How does a small protein grip the exposed edge of a β-strand? The backbone there offers hydrogen bonds, but the side chains around it mix greasy surfaces with charged groups, and a partner has to accommodate both. That was the problem posed by this site on WD repeat-containing protein 92, and the starting point was a minibinder of 92 residues.

Target sequence: MIRFCSIHIQEAHKSTIWQVRHLPQNRDIFMTAGGAGNLHLWKYEYPAQRSKKDSDEVDMGVAGTVTLLQNVTLSTQPIASLDWSPDKQGLCVCSAFDQSVRVLIVTKLNRV

Starting binder: GFHVLANDGRIIVFSIRADGRSPEELMGDAREELSELLAAPDLDEFSPDLRRRLRAIARRYEREPPSRAALRRFFRDMADAFEESARERARQ

The binder laid its first strand along the target's V101, V103 and I105, and rested its third helix near the target's K88 and L91. Each new design, made by swapping binder residues, was compared with the best so far, the working design. All structures and outcomes here were computed, and none was measured.

## Design 1: position 16

I16→L was predicted to be helpful. Both isoleucine and leucine made a backbone hydrogen bond to the target's V101, and nearby binder I11 lost its packing on target V72, so the contacts did not explain the gain. This became the working design.

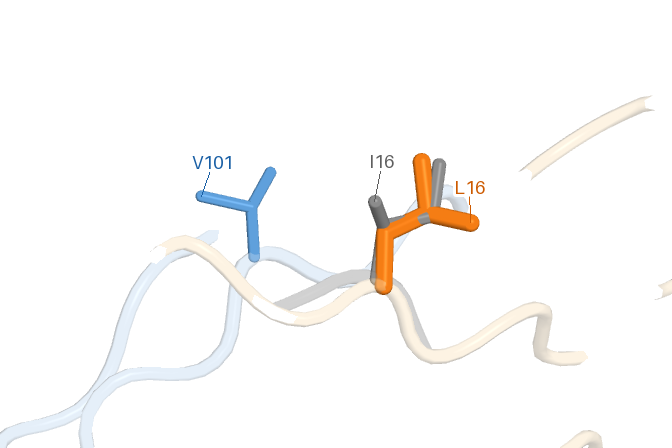
I16→L beside target V101, with the old side chain in gray, the new one in orange and target residues in blue. Each close-up shows one of several predicted models, with close polar atoms joined by dashes; a bond that most other predictions lack is treated as absent in the text.

## Design 2: position 75

The calculation strongly disfavored F75→L. From the third helix, phenylalanine had reached both L91 and V103 of the target, whereas leucine reached only V103. The smaller side chain probably left this hydrophobic patch underfilled, and F75 stayed.

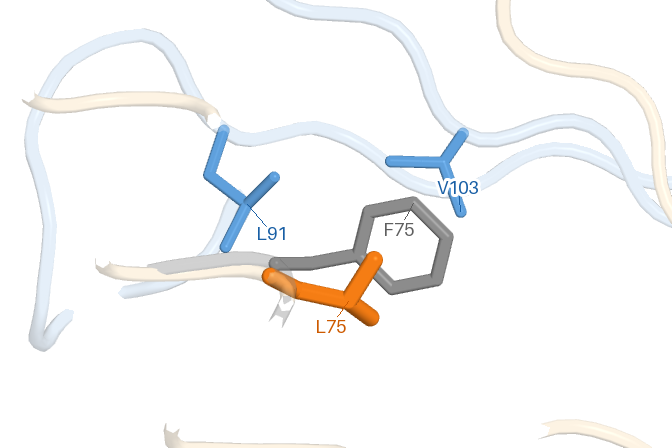
F75→L with target L91 and V103.

## Design 3: position 86

A86→R was predicted to be harmful. Alanine had rested against the target's K108. Arginine packed on and hydrogen-bonded to target T107, but brought its positive charge close to K108, while binder A90 lost touch with target R111. Repulsion plausibly outweighed the new bond, and the swap was dropped.

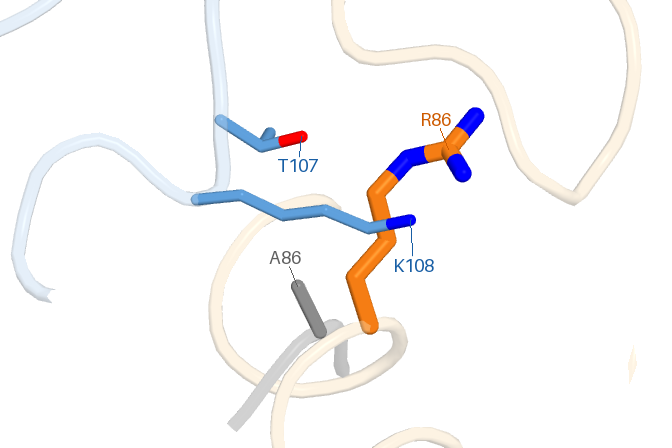
A86→R with target T107 and K108.

## Design 4: positions 9, 15 and 89

Together, G9→E, S15→T and R89→A were predicted to be harmless, but no improvement. The backbone of E9 bonded to target K108 as binder D8 lost such a bond. T15 added packing on target R102, and position 89 made no lasting contact either way. None was kept.

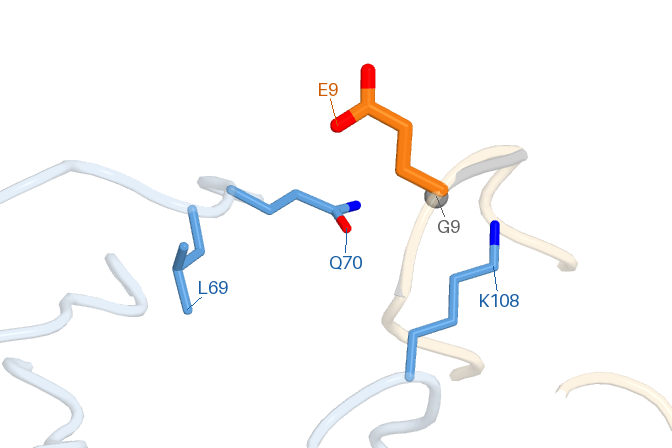
G9→E with target L69, Q70 and K108.

## Design 5: position 79

A79→V was heavily disfavored, and the calculation could no longer place the binder reliably. Alanine had nestled against the target's K88 and I105. A branched valine may have been too bulky there, besides suiting a helix less well. Alanine remained.

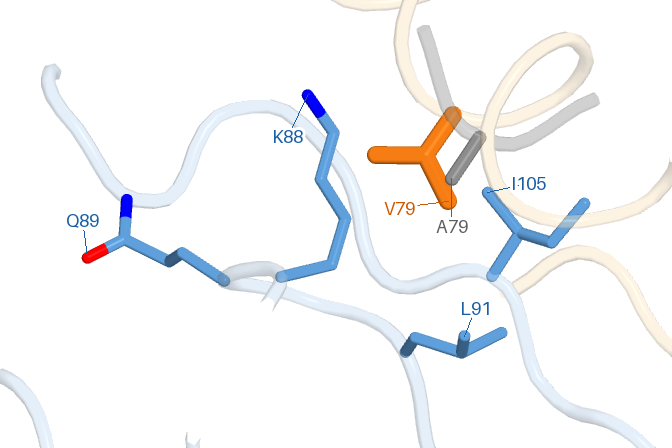
A79→V with target K88, Q89, L91 and I105.

## Design 6: position 15

Alone, S15→T was predicted to make little difference. Threonine kept serine's hydrogen bond to the target's R102 and added packing against it, evidently without much return. The working design was unchanged.

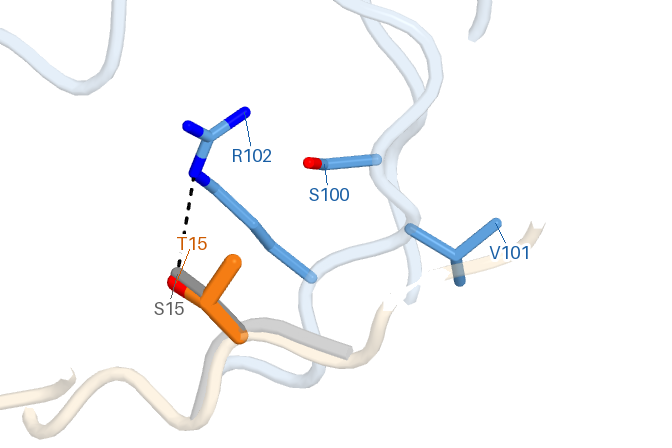
S15→T with target S100, V101 and R102.

## Design 7: positions 11, 13, 36 and 80

The combination of I11→P, V13→L, E36→V and D80→A was predicted to be very harmful, leaving no trustworthy pose. I11 and V13 had covered target L104 and its neighbors, D80 had formed a salt bridge with target K88, and E36 had made no steady contact. Proline, which fits strands poorly, was one suspect, but no swap was isolated. All were discarded.

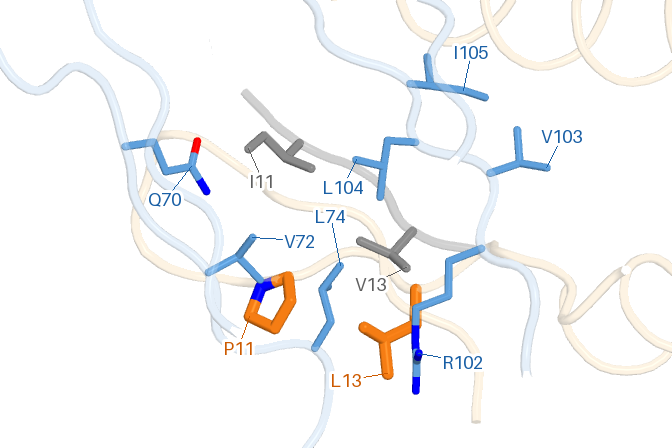
I11→P and V13→L overlaid on the earlier pose, with target Q70, V72, L74, R102 and L104.

## Design 8: positions 19, 83 and 86

D19→Y, E83→R and A86→S were strongly disfavored as a group, and the binding position became uncertain. D19 had grazed target Q99, E83 had lain at the fringe of target K108, and A86 had packed on that lysine. Replacing an acid with arginine there might have caused repulsion, though any of the swaps could have contributed. The set was rejected.

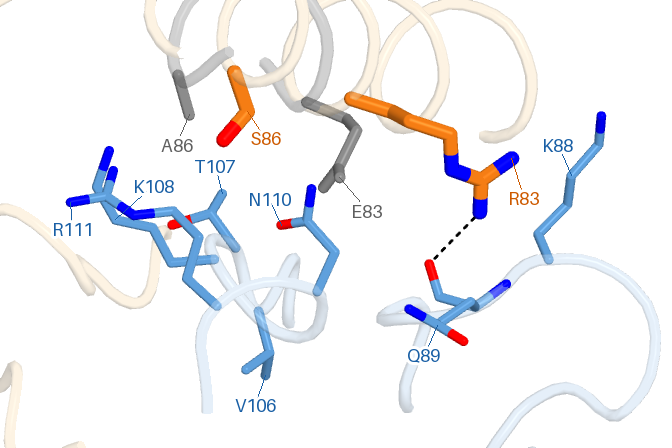
E83→R and A86→S with target T107, K108, N110 and R111.

## Design 9: positions 8, 19 and 90

The calculation disfavored D8→A with D19→E and A90→V. Position 8 lost its backbone hydrogen bond to target K108, position 19 drifted from target Q99, and valine packed on target R111 as alanine had. Removing an acid near the lysine may have mattered, but that was not tested alone. These swaps were left behind.

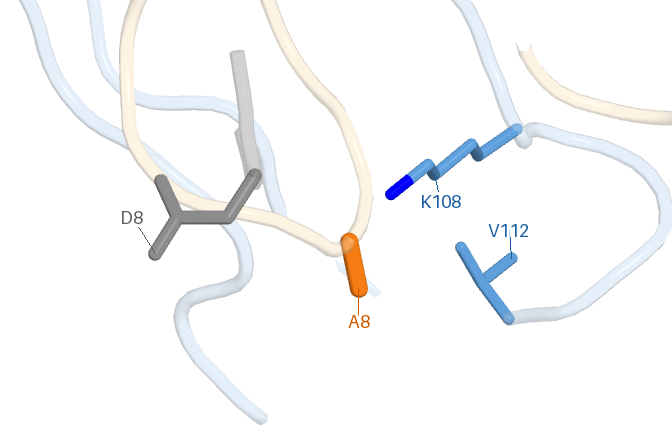
D8→A with target K108 and V112, the old binder overlaid on the new pose.

## Design 10: positions 4, 78 and 89

V4→G, M78→L and R89→A were jointly predicted to be helpful. Positions 4 and 89 had no steady hold on the target before or after, and both residues at 78 merely brushed target I105. Binder I11 replaced binder L5 against target V72. These small shifts offered no clear explanation, but all three swaps entered the working design.

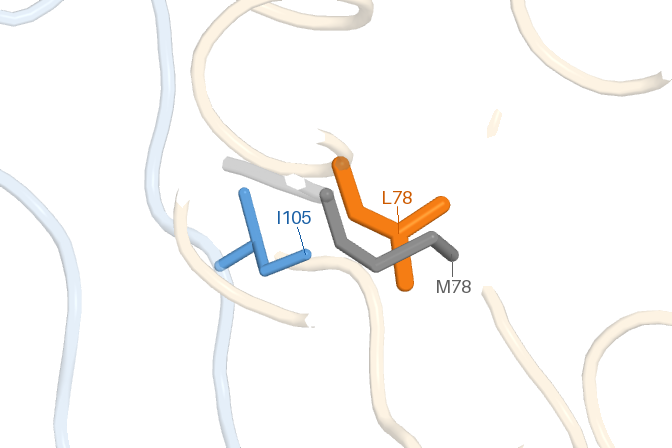
M78→L beside target I105.

## Design 11: positions 11, 13, 75 and 78

Combining I11→P, V13→L, F75→L and L78→M was predicted to be severely harmful, with no dependable pose. The swaps altered the strand's hydrophobic contacts around target L104, shrank the residue spanning target L91 and V103, and restored the methionine near target I105. F75→L had already been costly alone, so the others could not be judged separately. Nothing was retained.

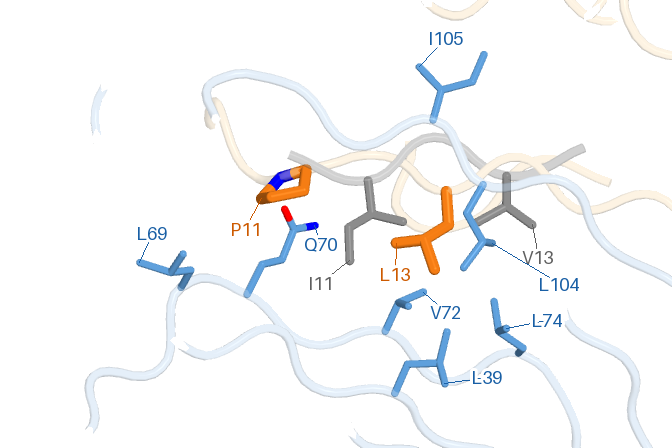
I11→P and V13→L overlaid on the earlier pose, with target Q70, V72, L74 and L104.

## Design 12: positions 13, 18 and 75

V13→R, A18→P and F75→L were also sharply disfavored, and no convincing complex emerged. V13 had packed on target L74, R102 and L104, an unpromising setting for another positive charge. A18 had paired with the backbone of target Q99, and proline lacks an amide hydrogen to donate. With F75→L again clouding the interpretation, the working design stood.

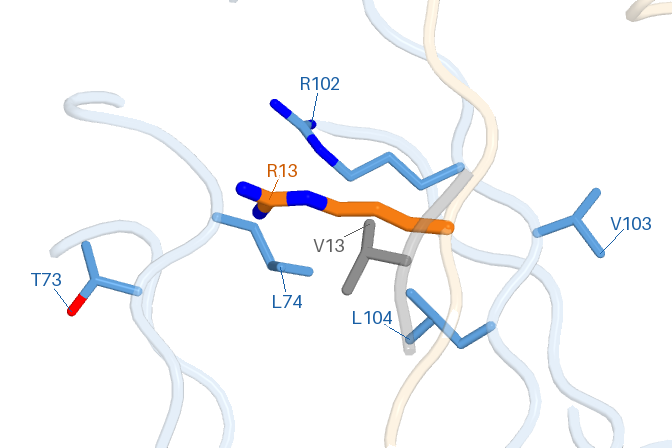
V13→R with target L74, R102 and L104.

## Design 13: positions 9, 49, 62 and 76

The calculation favored G9→E, D49→A, E62→R and R76→D together. Where glycine had only skimmed the target, E9 packed on its Q70 and made a backbone bond to its K108. D76 packed on target K88 as arginine had, now with a complementary charge. Positions 49 and 62, in the second helix, made no steady contact.

Binder R10 and F82 gained hydrogen bonds to target R111 and T107, respectively, while binder S15 and A86 lost contacts. Better charge matching was a plausible reason for the gain, although G9→E had also appeared in the neutral design 4. All four swaps were carried forward.

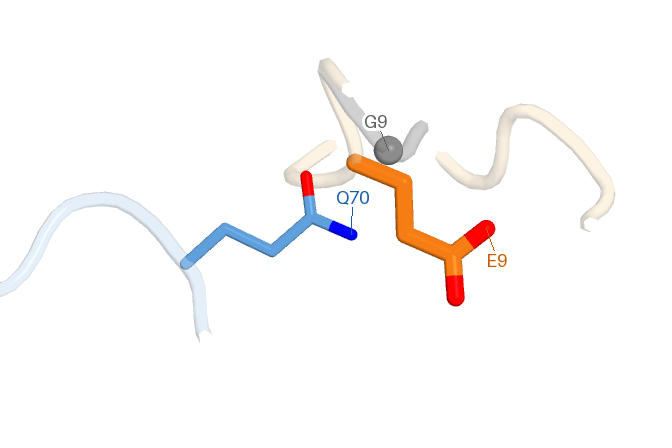
G9→E beside target Q70.

## Design 14: position 15

On this new background, S15→T was predicted to be harmless, with no real benefit. Serine now scarcely reached target R102, and threonine packed on it. That contact again seemed to count for little, so serine stayed.

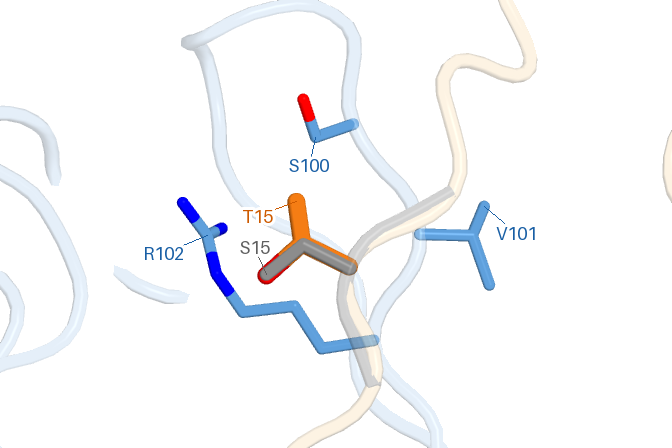
S15→T with target S100, V101 and R102.

## Design 15: positions 9, 10 and 16

E9→G, R10→D and L16→I were predicted to be very harmful in combination. G9 gave up glutamate's contacts with target Q70 and K108. D10 gained a salt bridge to K108 and kept its backbone pairing with target T107, but lost arginine's hydrogen bonds to Q70, K108 and R111. I16 still paired with target V101.

The salt bridge evidently could not compensate, though reversing the helpful leucine swap may have shared the blame. The design was set aside.

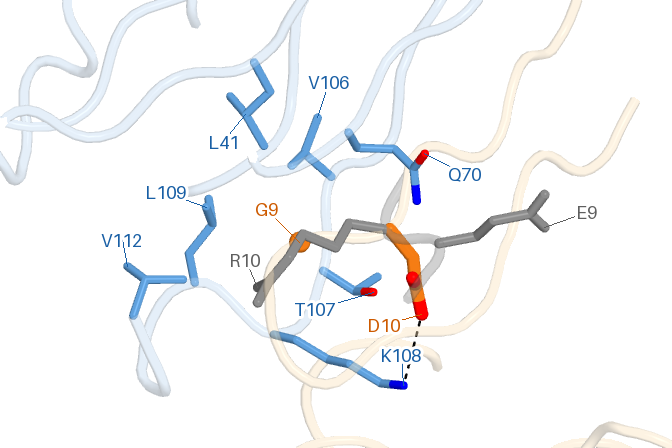
R10→D and E9→G with target Q70, T107 and K108.

## Design 16: positions 3, 45 and 84

The calculation was indifferent to H3→Q, E45→R and E84→R. None of these positions held the target before or after, which probably explained why even charge reversals were tolerated. They were not adopted.

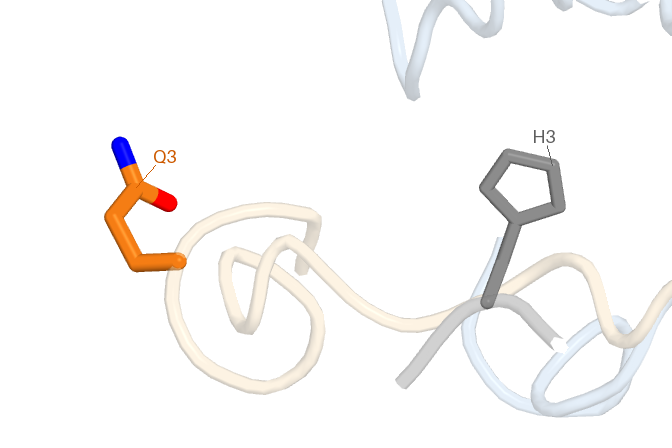
H3→Q, with the old binder overlaid on the new pose and no target residue near enough to draw.

## Design 17: positions 7, 43 and 46

N7→P, L43→F and F46→Y were predicted to be harmless, yet no advance. Proline preserved the loop's backbone hydrogen bond to target K108, while positions 43 and 46 remained without stable contacts. Packing shifted along the third helix, and the working design was kept.

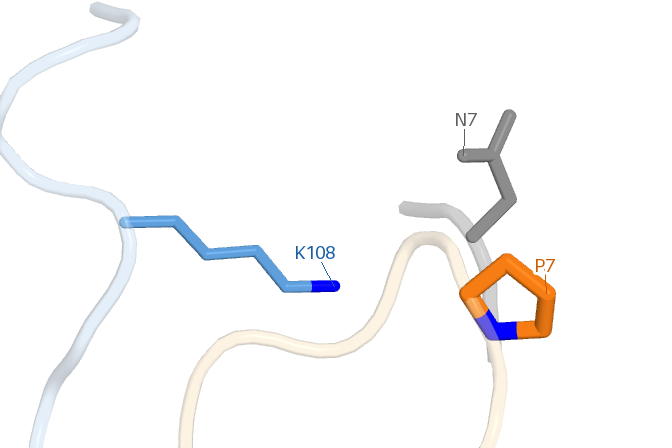
N7→P beside target K108.

## Design 18: position 3

By itself, H3→Q had essentially no predicted effect. Unlike histidine, glutamine packed on target V72 and bonded to the backbone of target T73. Those contacts had been absent in design 16, suggesting a mobile end of the chain, and the swap was not kept.

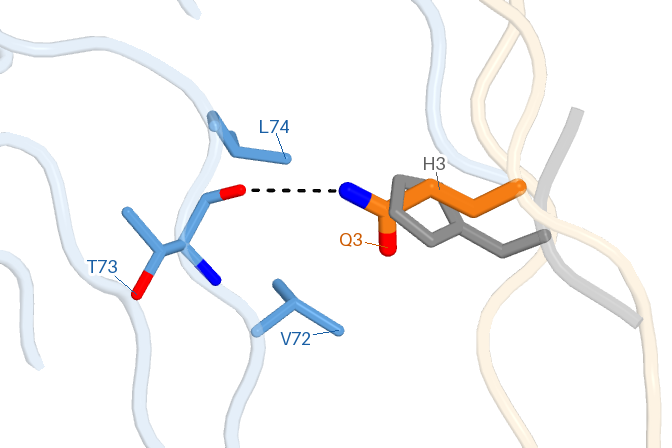
H3→Q with target V72, T73 and L74.

The best design overall was therefore design 13, carrying V4→G, G9→E, I16→L, D49→A, E62→R, R76→D, M78→L and R89→A. The calculation favored it far above the start and modelled its interface with confidence.

Final binder: GFHGLANDERIIVFSLRADGRSPEELMGDAREELSELLAAPDLDEFSPALRRRLRAIARRYRREPPSRAALRRFFDDLADAFEESAREAARQ

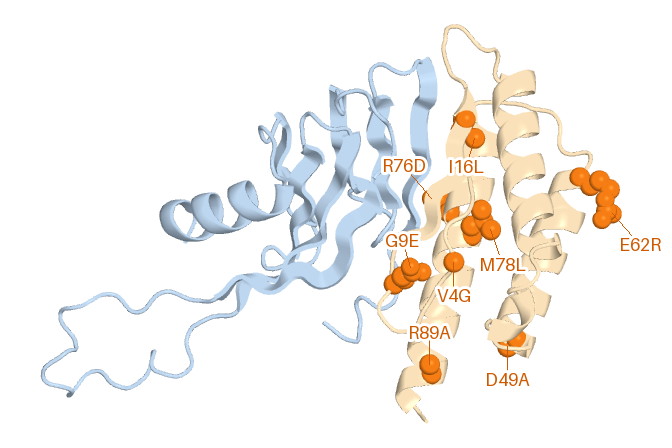
The final complex, with the target in pale blue, the binder in pale orange and side chains that differ from the start as orange spheres.

What did this target want? The predictions favored a binder whose residues 10, 12, 14, 16 and 18 paired with the backbone of target T107, I105, V103, V101 and Q99. Hydrophobic I11 and V13 covered target L104, and leucine was preferred to isoleucine at 16. In the third helix, the clearest preferences were a large aromatic side chain at 75, spanning target L91 and V103, and a small alanine at 79.

With less certainty, the predictions favored acids at binder positions 76 and 80 beside target K88, acids at 8 and 9 near target K108, and arginine at 10 for its hydrogen bonds. They argued against shrinking 75, enlarging 79 or placing arginine at 86 and, on the evidence of combined swaps only, against arginine at 13 or 83 and proline at 11 or 18. Added contacts at 3 and 15 brought no predicted advantage.